The target is the growth inhibitor PemK.

Target sequence: MTVRGDLVTVSLQGDYGKPRPALIIQSNLLAELESVIVCPITSELRNALFRITIEPDLSNGLQALSQVMADKIATIPRAKIGKTFGRIDDERMRAVERALVLVTGIA

Starting binder sequence: DDDFPFDPDDMAKMAAKLKKLLRELLDAAAGGSPPASGLSPDERFRQFLEVAISFYFYILQALGLLPFRFEDQ

Backbone model:
């Protein structure tokens, strides 16, 4: 099942063989659902309020300086989630959560 | 297209979780005993927000109102 704060690979149906890193946003109270809400992760860095920079370490399993893209939050089928390779720390997770609030307020 | 996994059962489950969490918050505010979960009022409110934010984005995506997509080709 999904665990909120886990870093996972995601296989997109239109792009087989190119798994992408993503952060699980799905609440643990919703871990049994067929759909899972995630934020994609990129190594193409940008200075923006909707991007949270994560330095690679052994706990998160990232290979390079990366950003969670809160503005690209999306729901995907559970079946597209592959391996769990790490976990975000609490401080960075709180920053992602604050960014998601900003995304809801952009009009 | 089949990229968005809209599932009315999932939406109903999210709504039920929100309703339960809200009821628990209101019961605590009225001076009720803490539930057996052992969560503090702050932790319950945070859980409520987690589920509420998930539900919000799920609805936006289902209605085609989310401005960005996870994979845009």
């Amino acid at each position: 099942m999904t665990v909120r704060g886990d870093l996972v690979t995601v296989s997109l149906q239109g792009d087989y063989g190119k798994p992408r890193p993503a952060l699980i946003i799905q609440s643990n109270l919703l871990a049994e659902l067929e759909s899972v809400i995630v934020c994609p992760i990129t190594s193409e860095l940008r200075n923006a309020l909707f991007r949270i920079t994560i330095e690679p370490d052994l706990s998160n399993g990232l290979q390079a300086l990366s950003q969670v893209m809160a503005d690209k939050i999306a729901t995907i089928p559970r079946a597209k989630i592959g391996k769990t390779f790490g976990r975000i720390d609490d401080e960075r997770m709180r920053a992602v959560e604050r960014a998601l609030v900003l995304v809801t307020g952009i009009a | 297209d089949d990229d968005f996994p809209f599932d009315p059962d999932d939406m109903a489950k999210m709504a039920a979780k929100l309703k339960k969490l809200l009821r628990e918050l209101l019961d605590a505010a009225a001076g009720g005993s803490p539930p057996a979960s052992g969560l503090s009022p702050d932790e319950r409110f945070r859980q409520f927000l987690e589920v509420a934010i998930s539900f919000y984005f799920y609805i936006l995506q289902a209605l085609g109102l989310l401005p960005f997509r996870f994979e845009d080709q």

All structures and outcomes here come from computation, not experiment.

## Variant 1

What does Lys13Leu/Leu21Phe/Leu66Phe do to the starting binder?

Prediction: It ranks lower. In the starting design, Lys13 lies against target Leu33, Leu21 meets target Leu29, and Leu66 grazes target Ile73. The variant cannot be placed reliably, so its contacts offer no explanation.

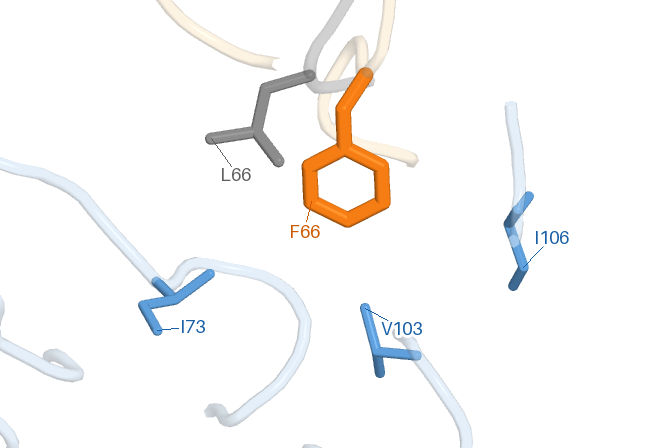
Leu66Phe near target Ile73, Val103 and Ile106, with the old side chain gray, the new one orange and target residues blue. In every panel, a dashed line is a polar contact in that particular model; the description keeps to bonds found in a majority of the models.

## Variant 2

How does the binder respond to Gln61Asp/Leu66Ile/Phe68Asn?

Prediction: The changes are damaging. Gln61 originally rests on target Ala74 and Thr75 and hydrogen-bonds to the latter's backbone, while Phe68 contacts target Lys72. Aspartate is shorter and cannot donate that bond, a possible cost, though no dependable model emerges.

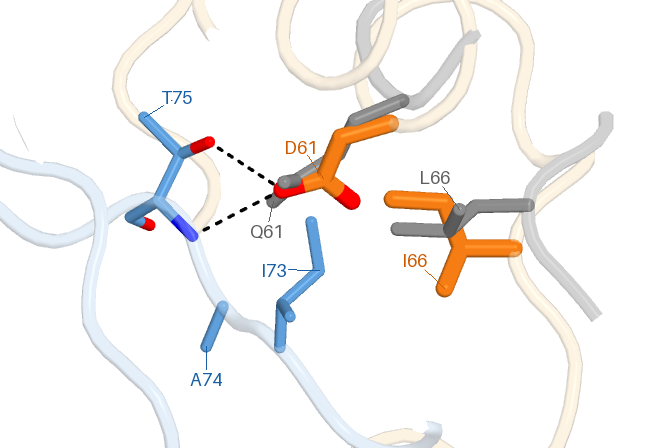
Gln61Asp/Leu66Ile beside target Ile73, Ala74 and Thr75.

## Variant 3

What about Arg46Gln/Gln61Asp/Phe68Met?

Prediction: This also ranks below the start. Its placement is uncertain, but glutamine cannot keep Arg46's salt bridge to target Glu97. Gln61Asp is again a suspect, without being isolated.

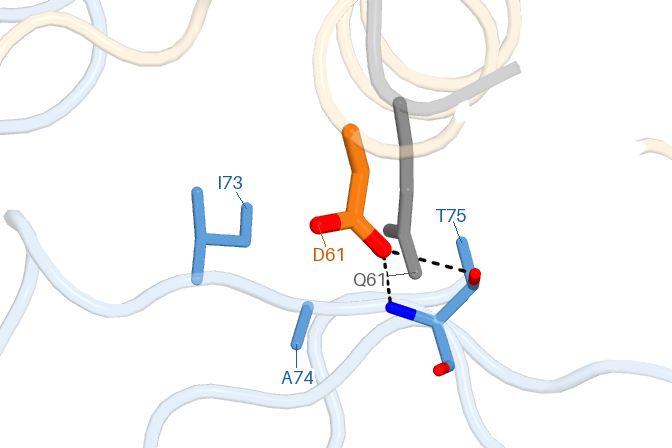
Gln61Asp beside target Ile73, Ala74 and Thr75.

## Variant 4

How does Lys17Arg/Arg46Lys/Phe70Ser compare with the start?

Prediction: It is tolerated, ranking about level, and the start remains the running best. Arg17 adds target Leu29 to the existing contact with target Leu30, and Lys46 preserves the bridge to target Glu97. Ser70 gives up phenylalanine's hydrophobic contacts, including target Val10, Leu12 and Val38, suggesting that these are dispensable or compensated.

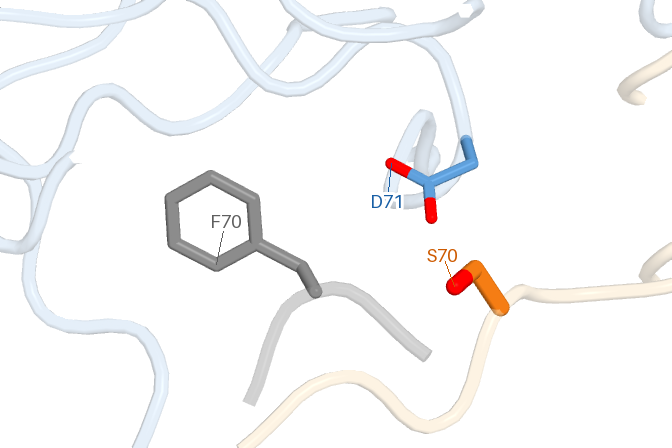
Phe70Ser near target Asp71, with the old binder overlaid on the new pose.

## Variant 5

What follows from Asp2Pro/Asp10Glu/Phe57Val?

Prediction: The complex is stabilized, and this becomes the running best. Pro2 only brushes target Gln13, as aspartate did. Glu10 retains the hydrogen bonds to target Ser35 and the backbone of target Glu34 and Ser35. Val57 keeps target Ile73 but trades target Val103 and Thr104 for Ile37. A compact hydrophobic residue may fit better here, though the credit is shared.

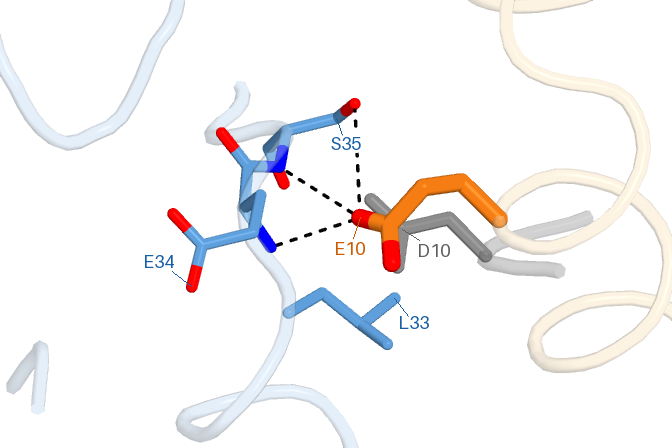
Asp10Glu beside target Leu33, Glu34 and Ser35.

## Variant 6

Where does Glu50Gln/Val51Gly/Phe70His rank?

Prediction: It falls far below the running best, with no trustworthy placement. Glu50 had formed a salt bridge with target Arg4, and Val51 had covered target Leu29 and Leu30. Glycine removes that cover and tends to weaken helices, making it a plausible culprit.

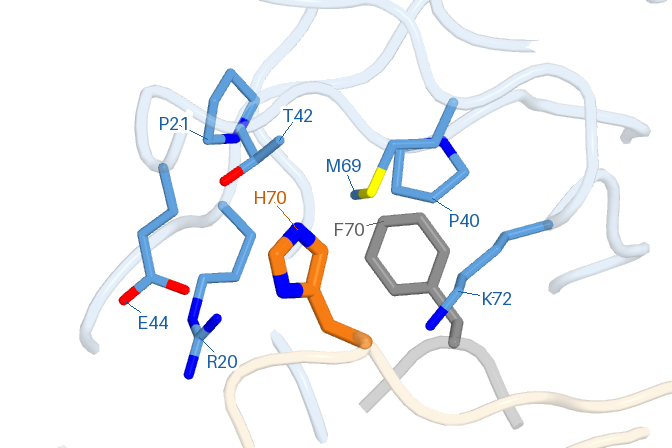
Phe70His overlaid on the earlier pose, near target Pro40, Met69 and Lys72.

## Variant 7

What is the effect of Phe4Tyr/Leu49Arg/Glu71Val/Gln73Leu?

Prediction: Binding is expected to be impaired. Tyr4 keeps target Thr75 and adds a hydrogen bond to target Ser35, while Leu73 stays on target Pro40. Val71 loosens the contact with target Leu12, and Arg49 puts a charge near hydrophobic target Val101. These may outweigh the new bond, but the cause is unclear.

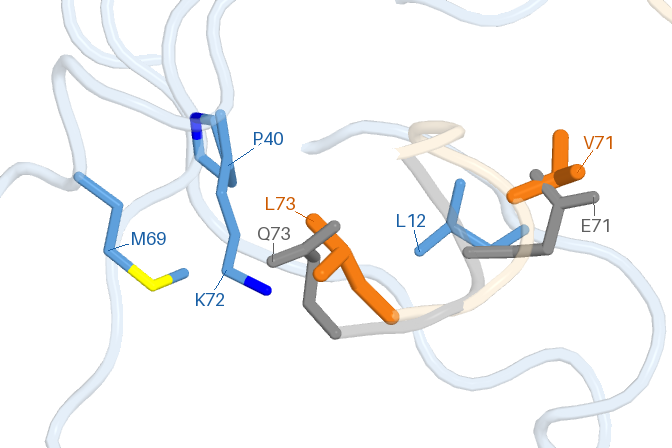
Glu71Val/Gln73Leu near target Leu12, Pro40, Met69 and Lys72.

## Variant 8

How does Ile53Ser/Tyr56His/Leu66Met fare?

Prediction: It is severely damaging. Ile53, Tyr56 and Leu66 had rested on target Ile106, Thr104 and Ala74, respectively. No reliable complex is modelled, but smaller, more polar residues at 53 and 56 probably cover this largely hydrophobic surface poorly.

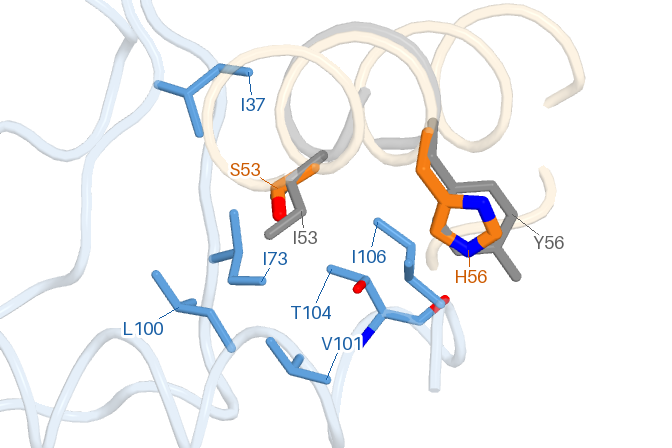
Ile53Ser/Tyr56His near target Leu100, Val101, Thr104 and Ile106.

## Variant 9

What does Lys17Val do alone?

Prediction: It is advantageous and joins the running best. Both side chains contact target Leu29 and Leu30. With the partners unchanged, the likely benefit is chemical: valine offers these leucines a nonpolar surface without bringing a charge along.

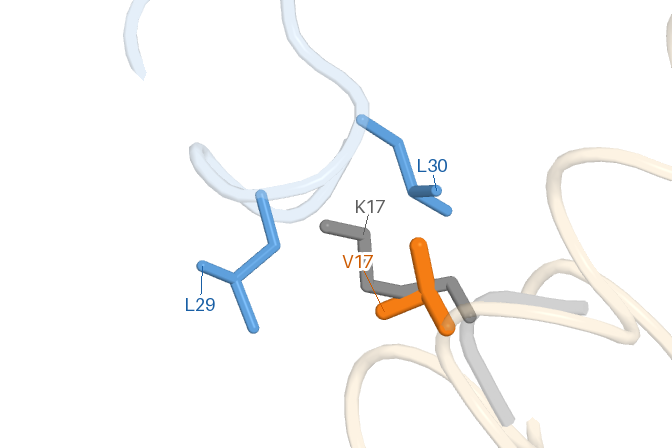
Lys17Val beside target Leu29 and Leu30.

## Variant 10

What happens with Leu21Thr/Ser54Arg/Phe68Leu/Phe70Tyr?

Prediction: The complex is destabilized. Arg54 gains hydrogen bonds to target Gln26 and Ser35, but the binder shifts. Thr21 scarcely reaches target Leu29, Leu68 moves from target Asp71, Lys72 and Ile73 to Val103, and Tyr70 has no lasting partner. The new bonds apparently fail to repay the lost packing.

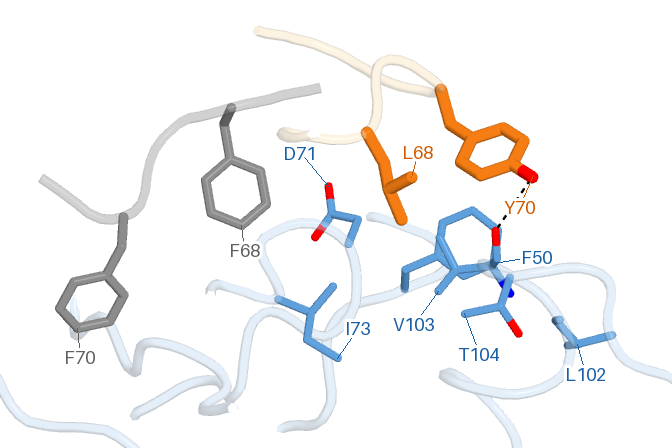
Phe68Leu/Phe70Tyr near target Asp71, Ile73 and Val103, with the old binder overlaid on the new pose.

## Variant 11

How does Gly32Arg/Glu50Gln/Ser54Asp compare?

Prediction: It ranks lower. Position 32 stays off the interface. Gln50 still touches target Arg4 but loses the salt bridge. Asp54 bonds to the backbone of target Ser27 and presses against target Leu30 and Ile37, which serine only skimmed. Burying a charge there could be costly.

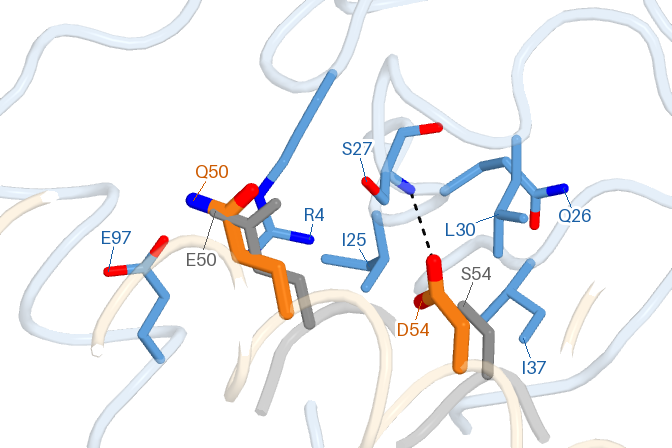
Glu50Gln/Ser54Asp near target Arg4, Ser27, Leu30 and Ile37.

## Variant 12

Does Asp1Ser make a difference?

Prediction: It is neutral and is not carried forward. Neither residue makes a persistent contact with the target, which fits the unchanged ranking.

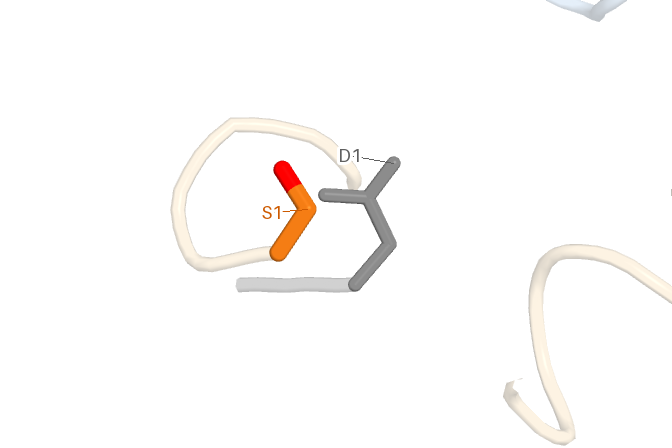
Asp1Ser, with no target residue close enough to draw.

## Variant 13

What comes of Pro5Lys/Phe45Tyr/Glu50Gln/Leu66Asp?

Prediction: Modelled binding improves, giving a new running best. Lys5 and Asp66 release target Pro77 and Ala74, respectively, and Tyr45 just reaches target Ala107. Binder Ile53 gains target Leu100. Gln50 gives up the salt bridge to target Arg4 but also ends the repulsion with target Glu97. No single change can be credited, yet Glu50Gln is evidently acceptable in this combination.

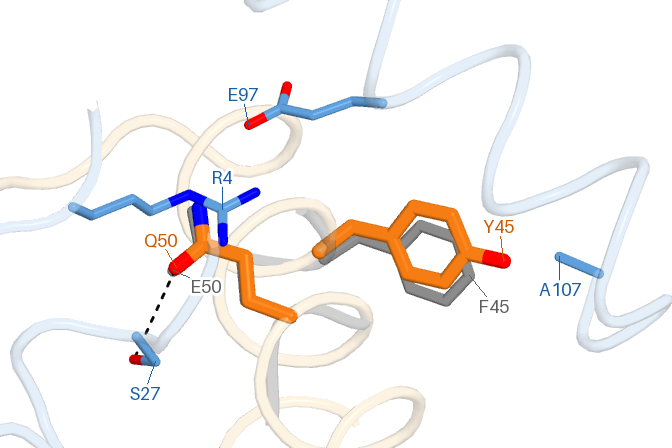
Phe45Tyr/Glu50Gln near target Arg4, Ser27, Glu97 and Ala107.

## Variant 14

How does the design respond to Asp1Ser/Phe68Ala/Glu71Ala?

Prediction: The set is advantageous and becomes the running best. Ser1 has no partner. Ala68 keeps target Asp71 and exchanges target Lys72 and Ile73 for Val103, while position 71, previously free, now meets target Phe50 and Val103. Binder Phe70 forms a backbone-to-backbone hydrogen bond with target Val103, and binder Tyr56 bonds to the backbone of target Thr104. The small alanines may let the binder's tail settle against this stretch.

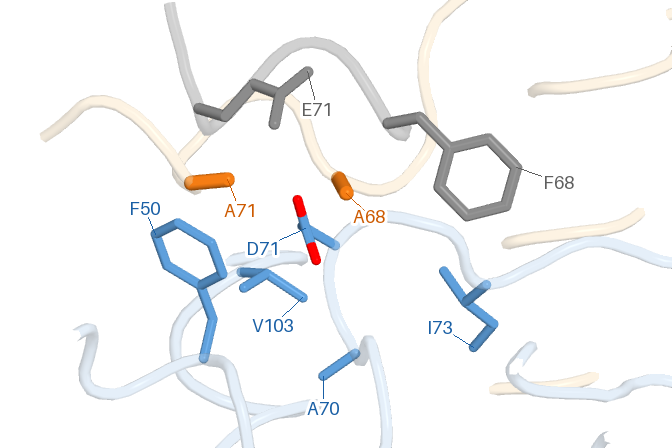
Phe68Ala/Glu71Ala near target Phe50, Asp71 and Val103, with the old binder overlaid on the new pose.

## Variant 15

What does Pro2Ser/Glu10Ser/Arg46Gln/Ala71Asn do?

Prediction: It destabilizes the complex. Ser2 loosens from target Gln13. Ser10 still bonds to target Ser35 but leaves target Leu33 and Glu34. Gln46 loses arginine's salt bridges to target Asp90 and Glu97. Asn71 turns from target Phe50 and Val103 to Asp71, and binder Phe70's backbone bond disappears. Any of these losses could contribute.

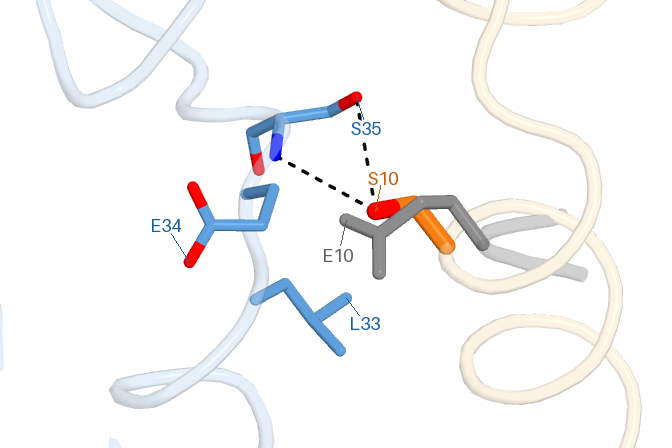
Glu10Ser beside target Leu33, Glu34 and Ser35.

## Variant 16

Where does Ile53Phe/Tyr58Ser/Phe70Thr rank?

Prediction: It ranks much lower. Phe53 spreads from target Ile106 onto Leu100 and Thr104, and Thr70 keeps the backbone bond to target Val103 while packing less widely. Ser58 abandons tyrosine's contacts with target Ser35 and Thr75. That gap, or crowding by Phe53, may explain the drop.

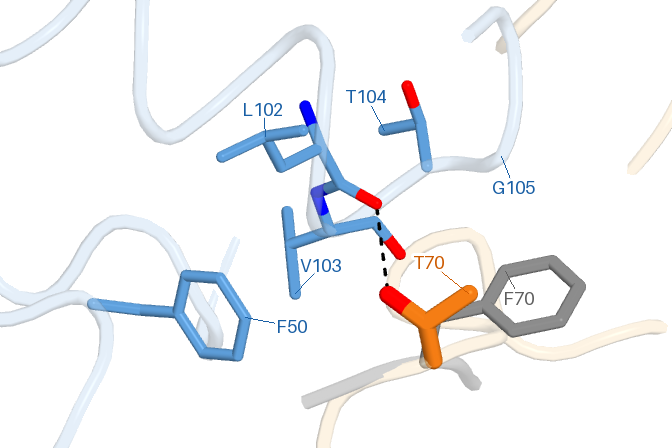
Phe70Thr near target Leu102, Val103, Thr104 and Gly105.

## Variant 17

What is the result of Ile53Asp/Arg69Leu/Ala71Gly?

Prediction: The damage is large, and the binder's position becomes uncertain. Aspartate puts a charge where isoleucine met target Ile106, and glycine removes the methyl that touched target Phe50 and Val103. Arg69 had only grazed target Val103. Every replacement of Ile53 has accompanied a steep fall, though always alongside other changes.

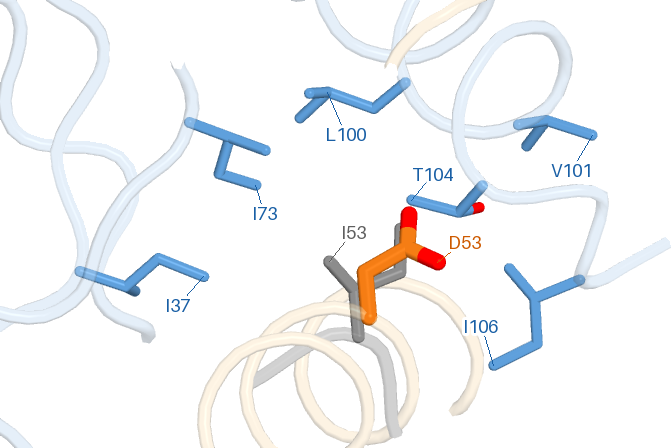
Ile53Asp overlaid on the earlier pose, near target Leu100, Val101 and Ile106.

## Variant 18

How does Val57Gly/Ala68Leu/Phe70Leu fare?

Prediction: Computed binding is impaired. Gly57 gains a backbone hydrogen bond to target Thr75 but uncovers target Ile37 and Ile73. Leu68 keeps alanine's partners, whereas Leu70 lets go of target Val103, Thr104 and Gly105. Lost packing at 57 and 70 is a likely cause.

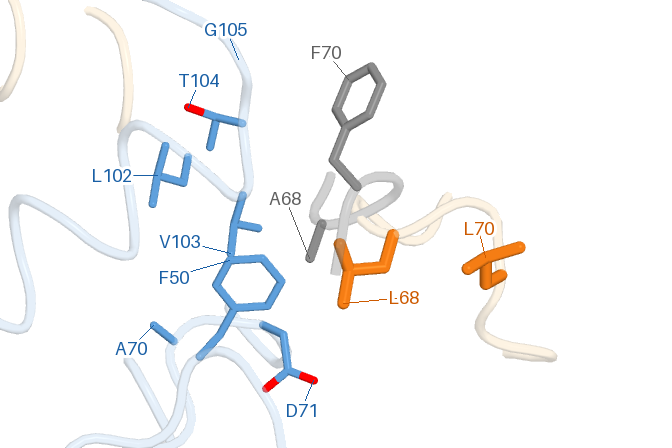
Ala68Leu/Phe70Leu near target Phe50, Asp71 and Val103.

## Variant 19

What does Ser54Asp do alone?

Prediction: It is damaging. Aspartate again bonds to the backbone of target Ser27 and presses on target Gln26, Leu30 and Ile37, which serine hardly touched. Meanwhile, binder Val51 slips from target Leu30 to Leu29, and binder Glu10 loses its bond to target Ser35's side chain. The site seems to suit a small, uncharged residue, consistent with the earlier Arg54 variant.

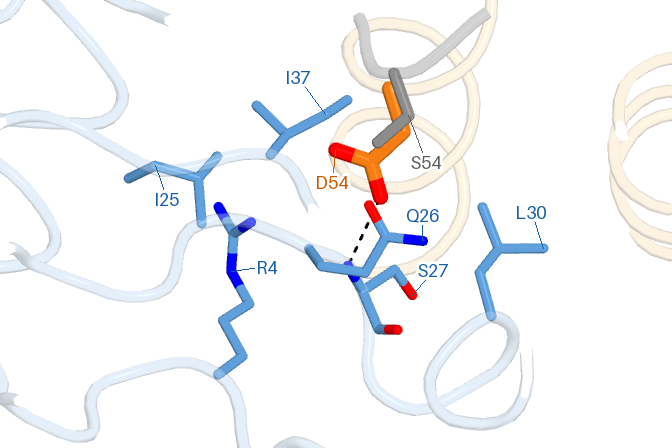
Ser54Asp near target Gln26, Ser27, Leu30 and Ile37.

## What the target wants

The best design is variant 14, which includes the changes from variants 5, 9 and 13. It ranks far above the start, with a confidently predicted interface.

Final binder sequence: SPDFKFDPDEMAKMAAVLKKLLRELLDAAAGGSPPASGLSPDERYRQFLQVAISFYVYILQALGLDPARFADQ

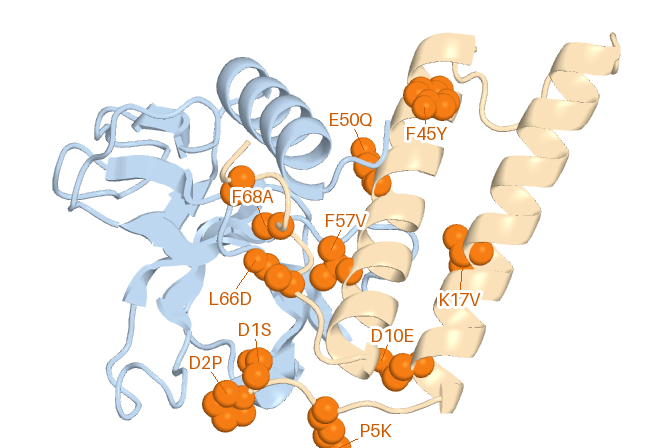
The final complex, with the target pale blue, the binder pale orange and side chains that differ from the start as orange spheres.

The predictions favor nonpolar cover for the target's hydrophobic surfaces. Binder Met14, Val17, Leu21 and Val51 cover the patch around target Leu29 and Leu30, with the clearest evidence supporting valine at 17. Binder Ile53 meets target Ile106, Val57 meets target Ile37 and Ile73, and Tyr56 and Tyr58 lie on target Thr104 and Thr75, respectively. In the tail, alanines at 68 and 71 accompany Phe70's backbone bond to target Val103.

The favored polar contacts join binder Glu10 to target Glu34 and Ser35, binder Gln61 to target Thr75, and a positive residue at binder position 46 to target Glu97. Neutral glutamine is acceptable at binder position 50, between target Arg4 and Glu97.

The predictions argue against charge at binder position 54 and, less directly because the changes came in groups, against replacing Ile53, shortening Tyr58 or Gln61, or putting glycine at 51 or 57. They also suggest that a new hydrogen bond is seldom worth disturbing the packing around it.